# Editing a minibinder against Q8LAR0

The target is the protein with UniProt accession Q8LAR0.

Target sequence: FNDGLLPNGDFELGPRHSDMKGTQVINITAIPNWELSGFVEYIPSGHKQGDMILVVPKGAFAVRLGNEASIKQKISVKKGSYYSITFSAARTCAQDERLNVSVAPHHAVMPIQTVYSSSGWDLYSWAFKAQSDYADIVIHNPGVEEDPACGPLIDGVAMRALFPPRPTNKNILKNGGFEEGPWVLPNISSGVLIPPNSIDDHSPLPGWMVESLKAVKYIDSDHFSVPQGRRAVELVAGKESAVAQVVRTIPGKTYVLSFSVGDASNACAGSMIVEAFAGKDTIKVPYESKGKGGFKRSSLRFVAVSSRTRVMFYSTFYAMRNDDFSSLCGPVIDDVKLLSARRP

Starting binder: SKVTIRIEITVPDPETAEKIAEELKEFIEWLAELLGLEVEIEVEVRGDTVIVTIKIKGDPEEVEYLVELLEMWLEELAKKLGGRVEVEVERE

The two are predicted to dock like this:
């Protein structure tokens, strides 16, 4: 397996005319590399369905998963390795459409919402640990509506191998730069949603767990302003947006947690406050955002009281971007370090 | 509205060219049927090159949509196949 789009993951290889009834795909193997079930449509970008125009984020075609529909592909993987799946999705008719993403026995149900990107399309991510030398990747709409075609559009299905962050001599916090994370599709500028924790034990953002009720956004320096490196996290989950990591500490020892707080240059203006925690110790970091990029460093010095210390970043900032008035946005966290204040 | 599209697709080998030629005509016919357009499609294979000539007639808005969709799609298809595509559009 090579990182990137799955075989025909962008659906640019389509069914034969004889396997179609209008846009409905009536043969379960008609879309190359995919096995289908339920009500599935193959949609040209710009297709009109009544007054609705169905536009795909890139390329010419996408798949619409109607009632109880699924798409499945078997991929060669390395047993015991971790992978992220990324895909674009948009709702087409129901307010609260959802998708179930699975590689048995693991799964996650992902609500498809329109508040993260003004296009109506968002990139979703999920992670799994390979249980064998192959993975059956299934994306399923569990919904049943009176219109059997009602359901989310899907495009751009990709996979990336995830590597455990390596320890360093001094920084005990893993993946503090967020450089390890899900696949970012080229030429799509919406960032990638990192879902809240589920009963599955793996995050598409290694070392970090989303502890808010809603997703946070993984952003890249090609499309956003990031404080350092090529990746960062935007805390966009509305009322409560939080990411956390538990680290090993020595009781009685002094540590310094340092980090950047900024904005993504995505017109997210306002008076932001990011609260950083190390156990019960906390600091509130105000950041007056103009929505044009920039960041500041802050730090929290603390004495560990346990062998395990929970580090968390938290925001209650709730705003829409000033350039579209419809996309949630928030402060950016990056370049997180936890260092001992005294050498052992 | 009347538009003629000439498409030349060059791929790495003649077997791939023959396969694409067979499938491309049927796929374009599907799109035309979906959009309510009349099409006349002529496909010729010359070694590793597929030449498709499409004469399209119908509602001007749908004709332009089909042209734009085909240009976008064929560029992606050629890239996936390790080939090249050239598209010429003549509007009448």
């Amino acid at each position: 397996f090579n990182d990137g789009l799955l075989p025909n993951g962008d659906f640019e290889l389509g069914p034969r005319h004889s396997d179609m009834k209008g846009t409905q795909v009536i043969n379960i193997t008609a879309i190359p590399n995919w096995e289908l079930s339920g009500f599935v449509e193959y949609i040209p970008s710009g297709h009109k369905q009544g007054d609705m125009i169905l536009v795909v984020p890139k390329g010419a075609f996408a798949v619409r998963l109607g009632n109880e529909a699924s798409i499945k592909q078997k991929i060669s993987v390395k047993k015991g390795s971790y992978y992220s799946i990324t895909f674009s999705a948009a709702r087409t008719c129901a307010q609260d459409e959802r998708l179930n993403v699975s590689v048995a026995p693991h799964h996650a149900v992902m609500p498809i919402q329109t508040v993260y990107s003004s296009s109506g399309w968002d990139l979703y991510s999920w992670a799994f640990k390979a249980q064998s030398d192959y993975a059956d990747i299934v994306i399923h709409n569990p919904g049943v509506e009176e219109d059997p075609a009602c359901g989310p559009l899907i495009d751009g299905v990709a996979m990336r191998a995830l590597f455990p962050p390596r320890p360093t001599n001094k920084n005990i916090l893993k993946n503090g730069g967020f450089e390890e994370g899900p696949w970012v599709l080229p030429n799509i500028s919406s960032g990638v949603l990192i879902p809240p924790n589920s009963i599955d034990d793996h995050s598409p953002l290694p070392g970090w767990m989303v502890e808010s009720l809603k997703a946070v956004k993984y952003i890249d320096s090609d499309h956003f302003s990031v404080p350092q490196g090529r990746r960062a996290v935007e805390l966009v989950a509305g009322k409560e947006s939080a990411v956390a990591q538990v680290v090993r500490t020595i009781p009685g020892k002094t540590y310094v947690l340092s980090f950047s707080v900024g904005d993504a240059s995505n017109a997210c203006a306002g008076s932001m406050i990011v609260e950083a925690f190390a156990g019960k110790d906390t600091i509130k970091v105000p950041y007056e955002s103009k929505g044009k990029g920039g960041f500041k460093r802050s730090s929290l010095r603390f004495v560990a009281v346990s062998s395990r210390t929970r580090v968390m970043f938290y925001s209650t900032f709730y705003a829409m971007r000033n350039d579209d008035f419809s996309s949630l946005c928030g402060p950016v966290i990056d370049d997180v370090k936890l260092l001992s204040a005294r050498r052992p | 509205s009347k538009v003629t599209i000439r498409i030349e697709i060059t791929v790495p080998d003649p077997e791939t060219a023959e396969k694409i030629a067979e499938e491309l005509k049927e796929f374009i016919e599907w799109l035309a049927e979906l959009l309510g357009l009349e099409v006349e499609i002529e496909v010729e294979v010359r070694g590793d090159t597929v030449i498709v000539t499409i004469k399209i007639k119908g509602d001007p808005e749908e004709v332009e949509y089909l042209v734009e969709l085909l240009e976008m799609w064929l560029e992606e298809l050629a890239k996936k196949l390790g080939g090249r595509v050239e598209v010429e559009v003549e509007r009448e």

All the structures and binding outcomes we discuss are computed, and none is measured.

Round 1. We begin with binder edits I20F and E68K, one in each helix, where neither old residue steadily touches the target. Set against the starting design, the variant is predicted to bind slightly better and becomes the parent, the design we edit next. Neither new residue engages the target, so contacts don't explain the gain.

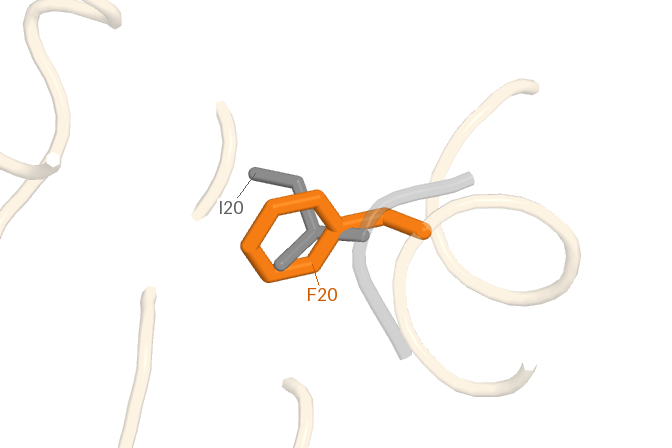
Binder edit I20F, old side chain gray and new orange, with no target residue near enough to appear in blue. Dashes in these pictures mark polar contacts in a single prediction; a bond that most other predictions lack is treated as absent in the text.

Round 2. L77M replaces a second-helix leucine that just grazes target L13. Compared with the parent, it is predicted to roughly preserve affinity, and we keep the leucine. Methionine rests against target L13, but binder L31 loses target F61 and binder E76 loses its salt bridge to target K58, perhaps cancelling any benefit.

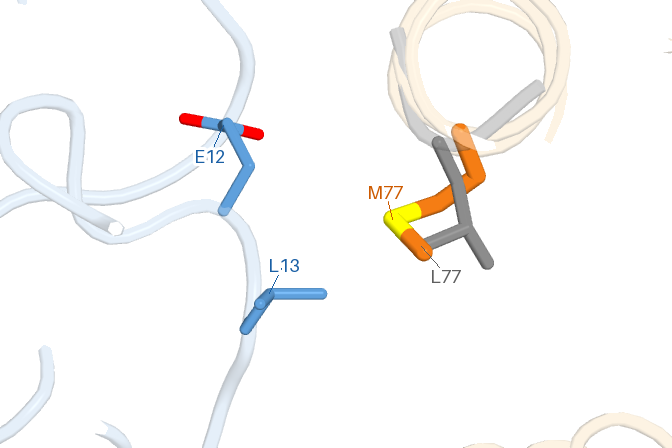
Binder edit L77M beside target E12 and L13.

Round 3. K19E and F20I change first-helix neighbors, neither in steady contact with the target. Grafting them onto the parent loosens its predicted grip, so both are dropped. The replacements also lack steady contacts, leaving us unable to separate the charge reversal from the lost ring.

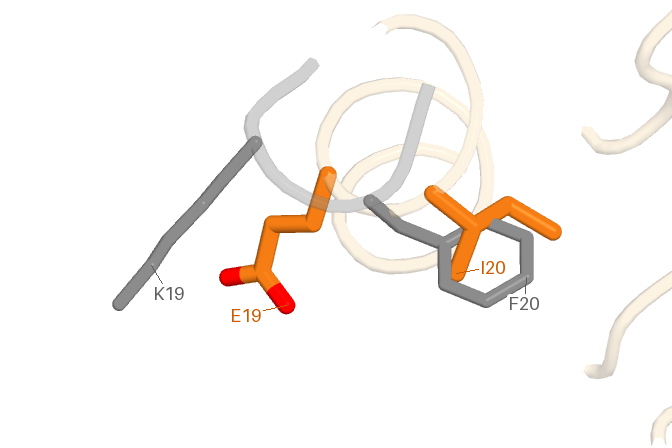
Binder edits K19E and F20I, with no target residue close enough to draw.

Round 4. F20I now accompanies E33Q in the first helix. F20 lies off the interface, while E33 hydrogen-bonds to target H17. When these edits are introduced, the modelled complex is far weaker, and the parent stays. Glutamine keeps the hydrogen bond, so the lost charge may matter, though F20I could also be responsible.

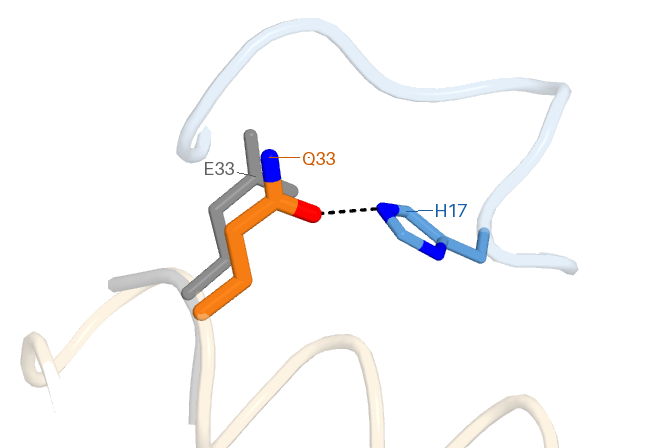
Binder edit E33Q beside target H17.

Round 5. We pair F20I with K79E, a charge reversal in the second helix. Neither old residue holds a target contact. For this variant, the interface is predicted to bind worse, and we discard it. Neither replacement gains a contact. The recurring F20I suggests that phenylalanine helps this parent indirectly, perhaps through the binder's own packing.

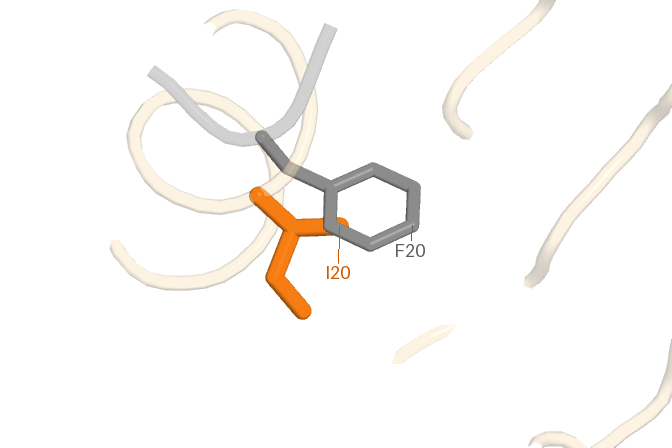
Binder edit F20I, with no target residue close enough to draw.

Round 6. F27A removes a first-helix ring that lies against target G14, Y42 and F61. Under this edit, the interface is expected to become stronger, giving us a new parent. Alanine has no steady target contact. However, binder E22 gains a salt bridge to target R16, while binder E26 settles against that arginine and hydrogen-bonds to the backbone of target H17. Removing bulk plausibly lets the helix sit better against this loop.

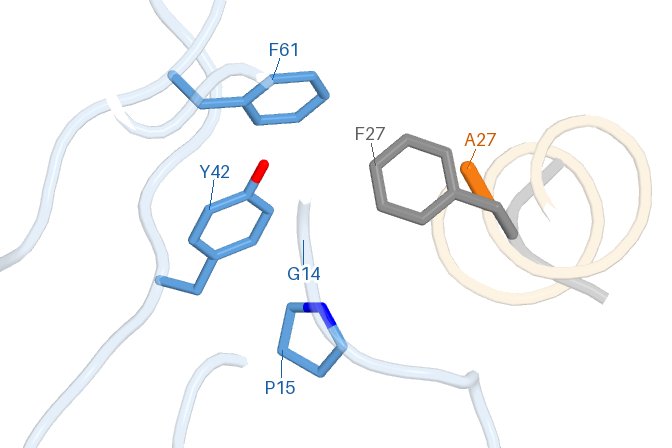
Binder edit F27A with target G14, P15, Y42 and F61.

Round 7. We combine F20I, A27F and L77F. Of the old residues, only L77 steadily touches the target, at E12. Against the parent, predicted binding is far worse, and we keep none. Binder F27 regains target Y42 and F61, and binder F77 and K80 meet target L13, but the losses include the salt bridge from binder E22 to target R16. Added bulk may shift the helices, though no edit is isolated.

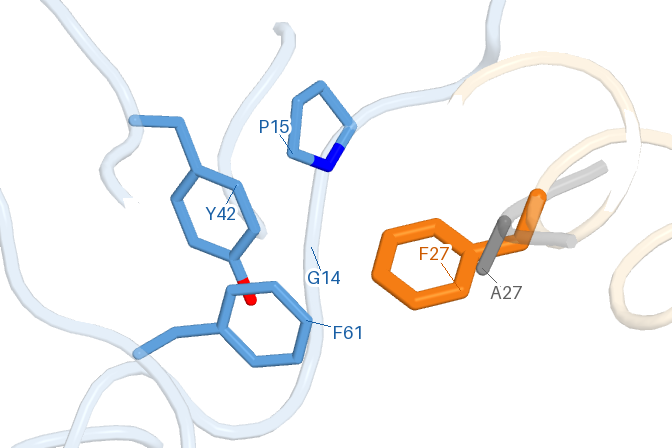
Binder edit A27F with target G14, P15, Y42 and F61.

Round 8. F20I and A27F, at positions without steady contacts, come with L34M. This first-helix leucine nestles among target G22, T23, P44 and H47. The trio is predicted to reduce affinity sharply and is dropped. No reliable bound arrangement emerges, so we cannot describe new contacts or single out methionine.

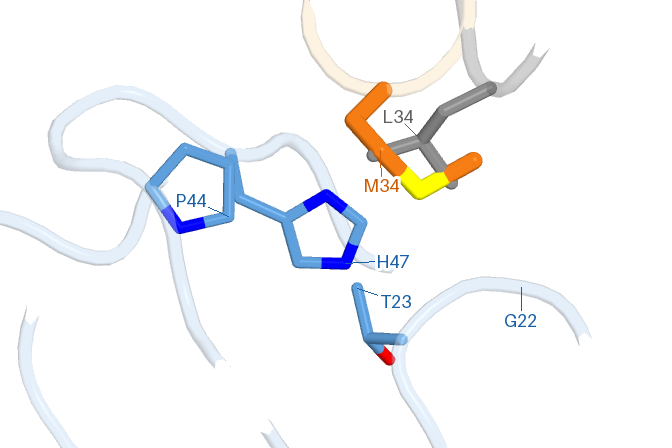
Binder edit L34M with target G22, T23, P44 and H47.

Round 9. The same F20I and A27F now accompany L34I, which moves the branch point of the side chain touching target G22, T23, P44 and H47. Grafting these onto the parent greatly loosens its modelled grip, so the parent stands. Isoleucine loses target H47 but keeps the rest, and the contacts gained in round 6 disappear. The restored ring may therefore matter as much as the branching.

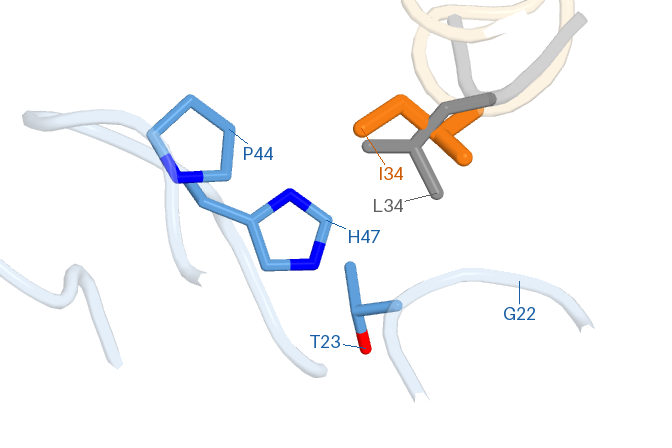
Binder edit L34I with target G22, T23, P44 and H47.

Round 10. V63I enlarges a second-helix valine with no lasting target contact. When it is introduced, the complex is predicted to be about as tight, and the parent is unchanged. Isoleucine also stays off the interface. Binder E76 loses its contacts with target K58 and G59, which suggests they contribute little.

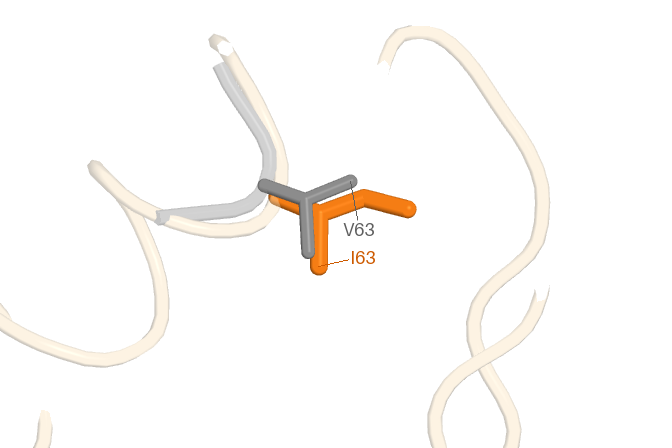
Binder edit V63I, with no target residue close enough to draw.

Round 11. Y65W joins F20I and A27F. Only the second-helix tyrosine has steady contacts, lying along target S45 and G46 and hydrogen-bonding to the target backbone at S45 and H47. For this variant, computed binding is far worse, and we set it aside. Tryptophan adds target P44 but loses the H47 bond. Binder F27 again meets target Y42 and F61, and binder W73 no longer rests on target E12. The lost bond may hurt, but the companion edits could explain the decline.

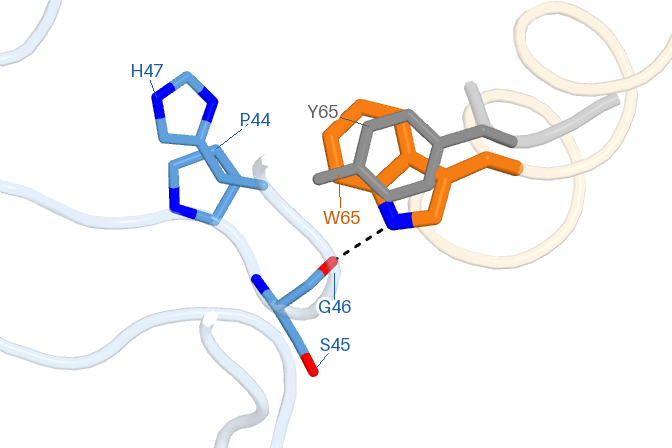
Binder edit Y65W with target P44, S45, G46 and H47.

Round 12. We try F20I, E23Q and V63I. First-helix E23 only brushes target L13, and the other two lack steady contacts. Under these edits, the interface is expected to become slightly stronger, and all three enter the parent. Glutamine lies against target L13 and hydrogen-bonds to the backbone of target G14, while binder E29 reaches target H17. Binder I20 and I63 remain off the interface. A neutral amide may suit a loop carrying the acidic target D10 and E12, but we cannot credit it alone.

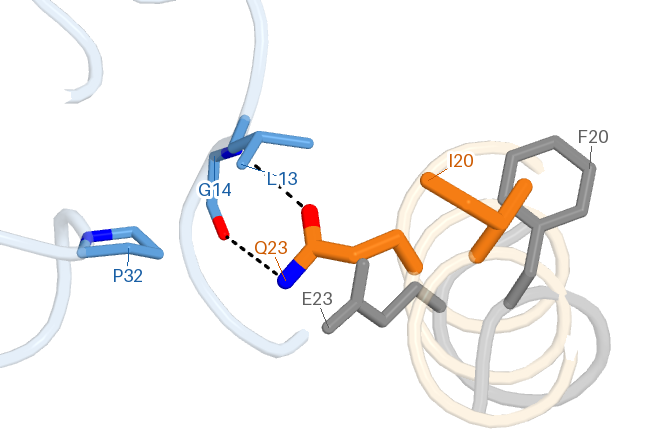
Binder edits E23Q and F20I with target L13, G14 and P32.

Round 13. Q23E, A27M and I63V alter the glutamine touching target L13 and G14, plus two residues without steady contacts. Against the parent, predicted binding is slightly worse, so none is kept. Glutamate retains the G14 bond but loses L13, while methionine reaches target G14, Y42 and F61. Either the restored charge or the added bulk could be the cost.

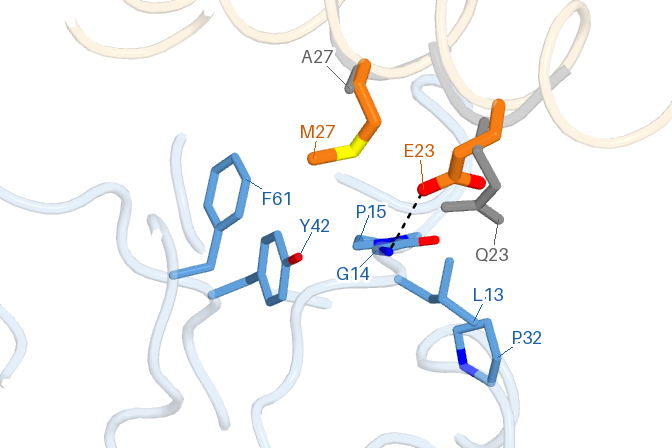
Binder edits Q23E and A27M with target L13, G14, P15, P32, Y42 and F61.

Round 14. Next come W30L, L34Q and W73K. Binder W30 spans target H17, M20, T23, Y42, P44 and F61; binder L34 touches target G22, T23 and H47; and binder W73 meets target E12, A60 and F61. The tryptophans also hydrogen-bond to the target backbone, at G22 and E12 respectively. Together, the edits are predicted to reduce affinity greatly and are dropped. The binder cannot be placed reliably, probably because so much nonpolar surface and both indole hydrogen-bond donors vanish at once.

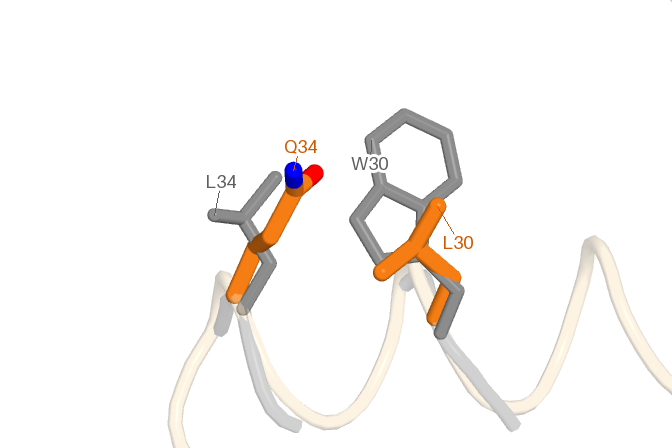
Binder edits W30L and L34Q, with the old binder overlaid on the new pose and no target residue close enough to draw.

Round 15. A27F and I63V change two residues with no steady hold on the target. Grafting them onto the parent loosens its predicted grip, and we keep neither. The ring returns to target G14, Y42 and F61, while binder Q23 loses target L13 and its bond to G14. Since position 63 made little difference alone, crowding by phenylalanine is the likelier cause.

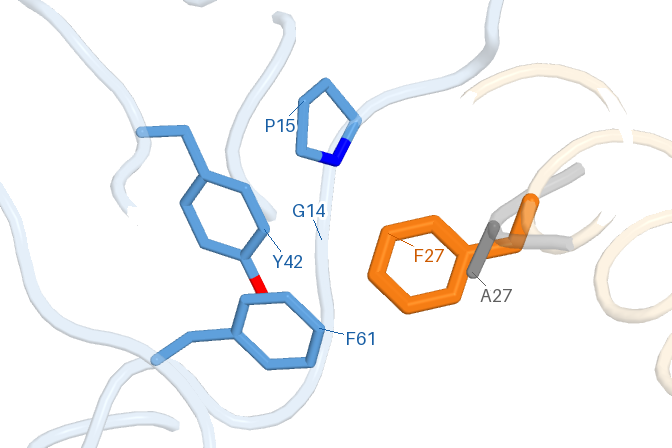
Binder edit A27F with target G14, P15, Y42 and F61.

The best design overall comes from round 12. It carries E23Q, F27A, V63I and E68K, and is predicted to bind far better than the start, with a confidently modelled interface.

Final binder: SKVTIRIEITVPDPETAEKIAEQLKEAIEWLAELLGLEVEIEVEVRGDTVIVTIKIKGDPEEIEYLVKLLEMWLEELAKKLGGRVEVEVERE

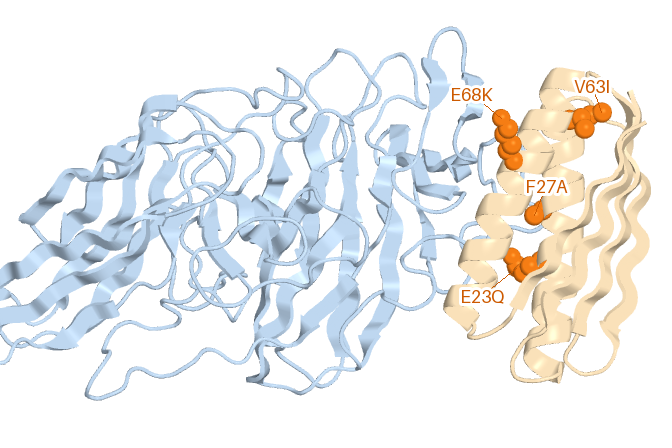
The final complex, target pale blue and binder pale orange, with side chains that differ from the start as orange spheres.

So what does this target want? The predictions favor large aromatics at binder W30 and W73 and a leucine at 34, although the tryptophans are tested only in a group. Binder L31, Y65, L69 and M72 extend that surface. Around it, the favored design offers acidic E22 and E26 to target R16, E33 to target H17, basic K80 to target D10, and neutral Q23 to target L13 and G14.

The clearest preference is for a small side chain at binder position 27. The predictions argue against bulk there, even when it touches more of the target, and against stripping the large nonpolar residues from the center of the interface.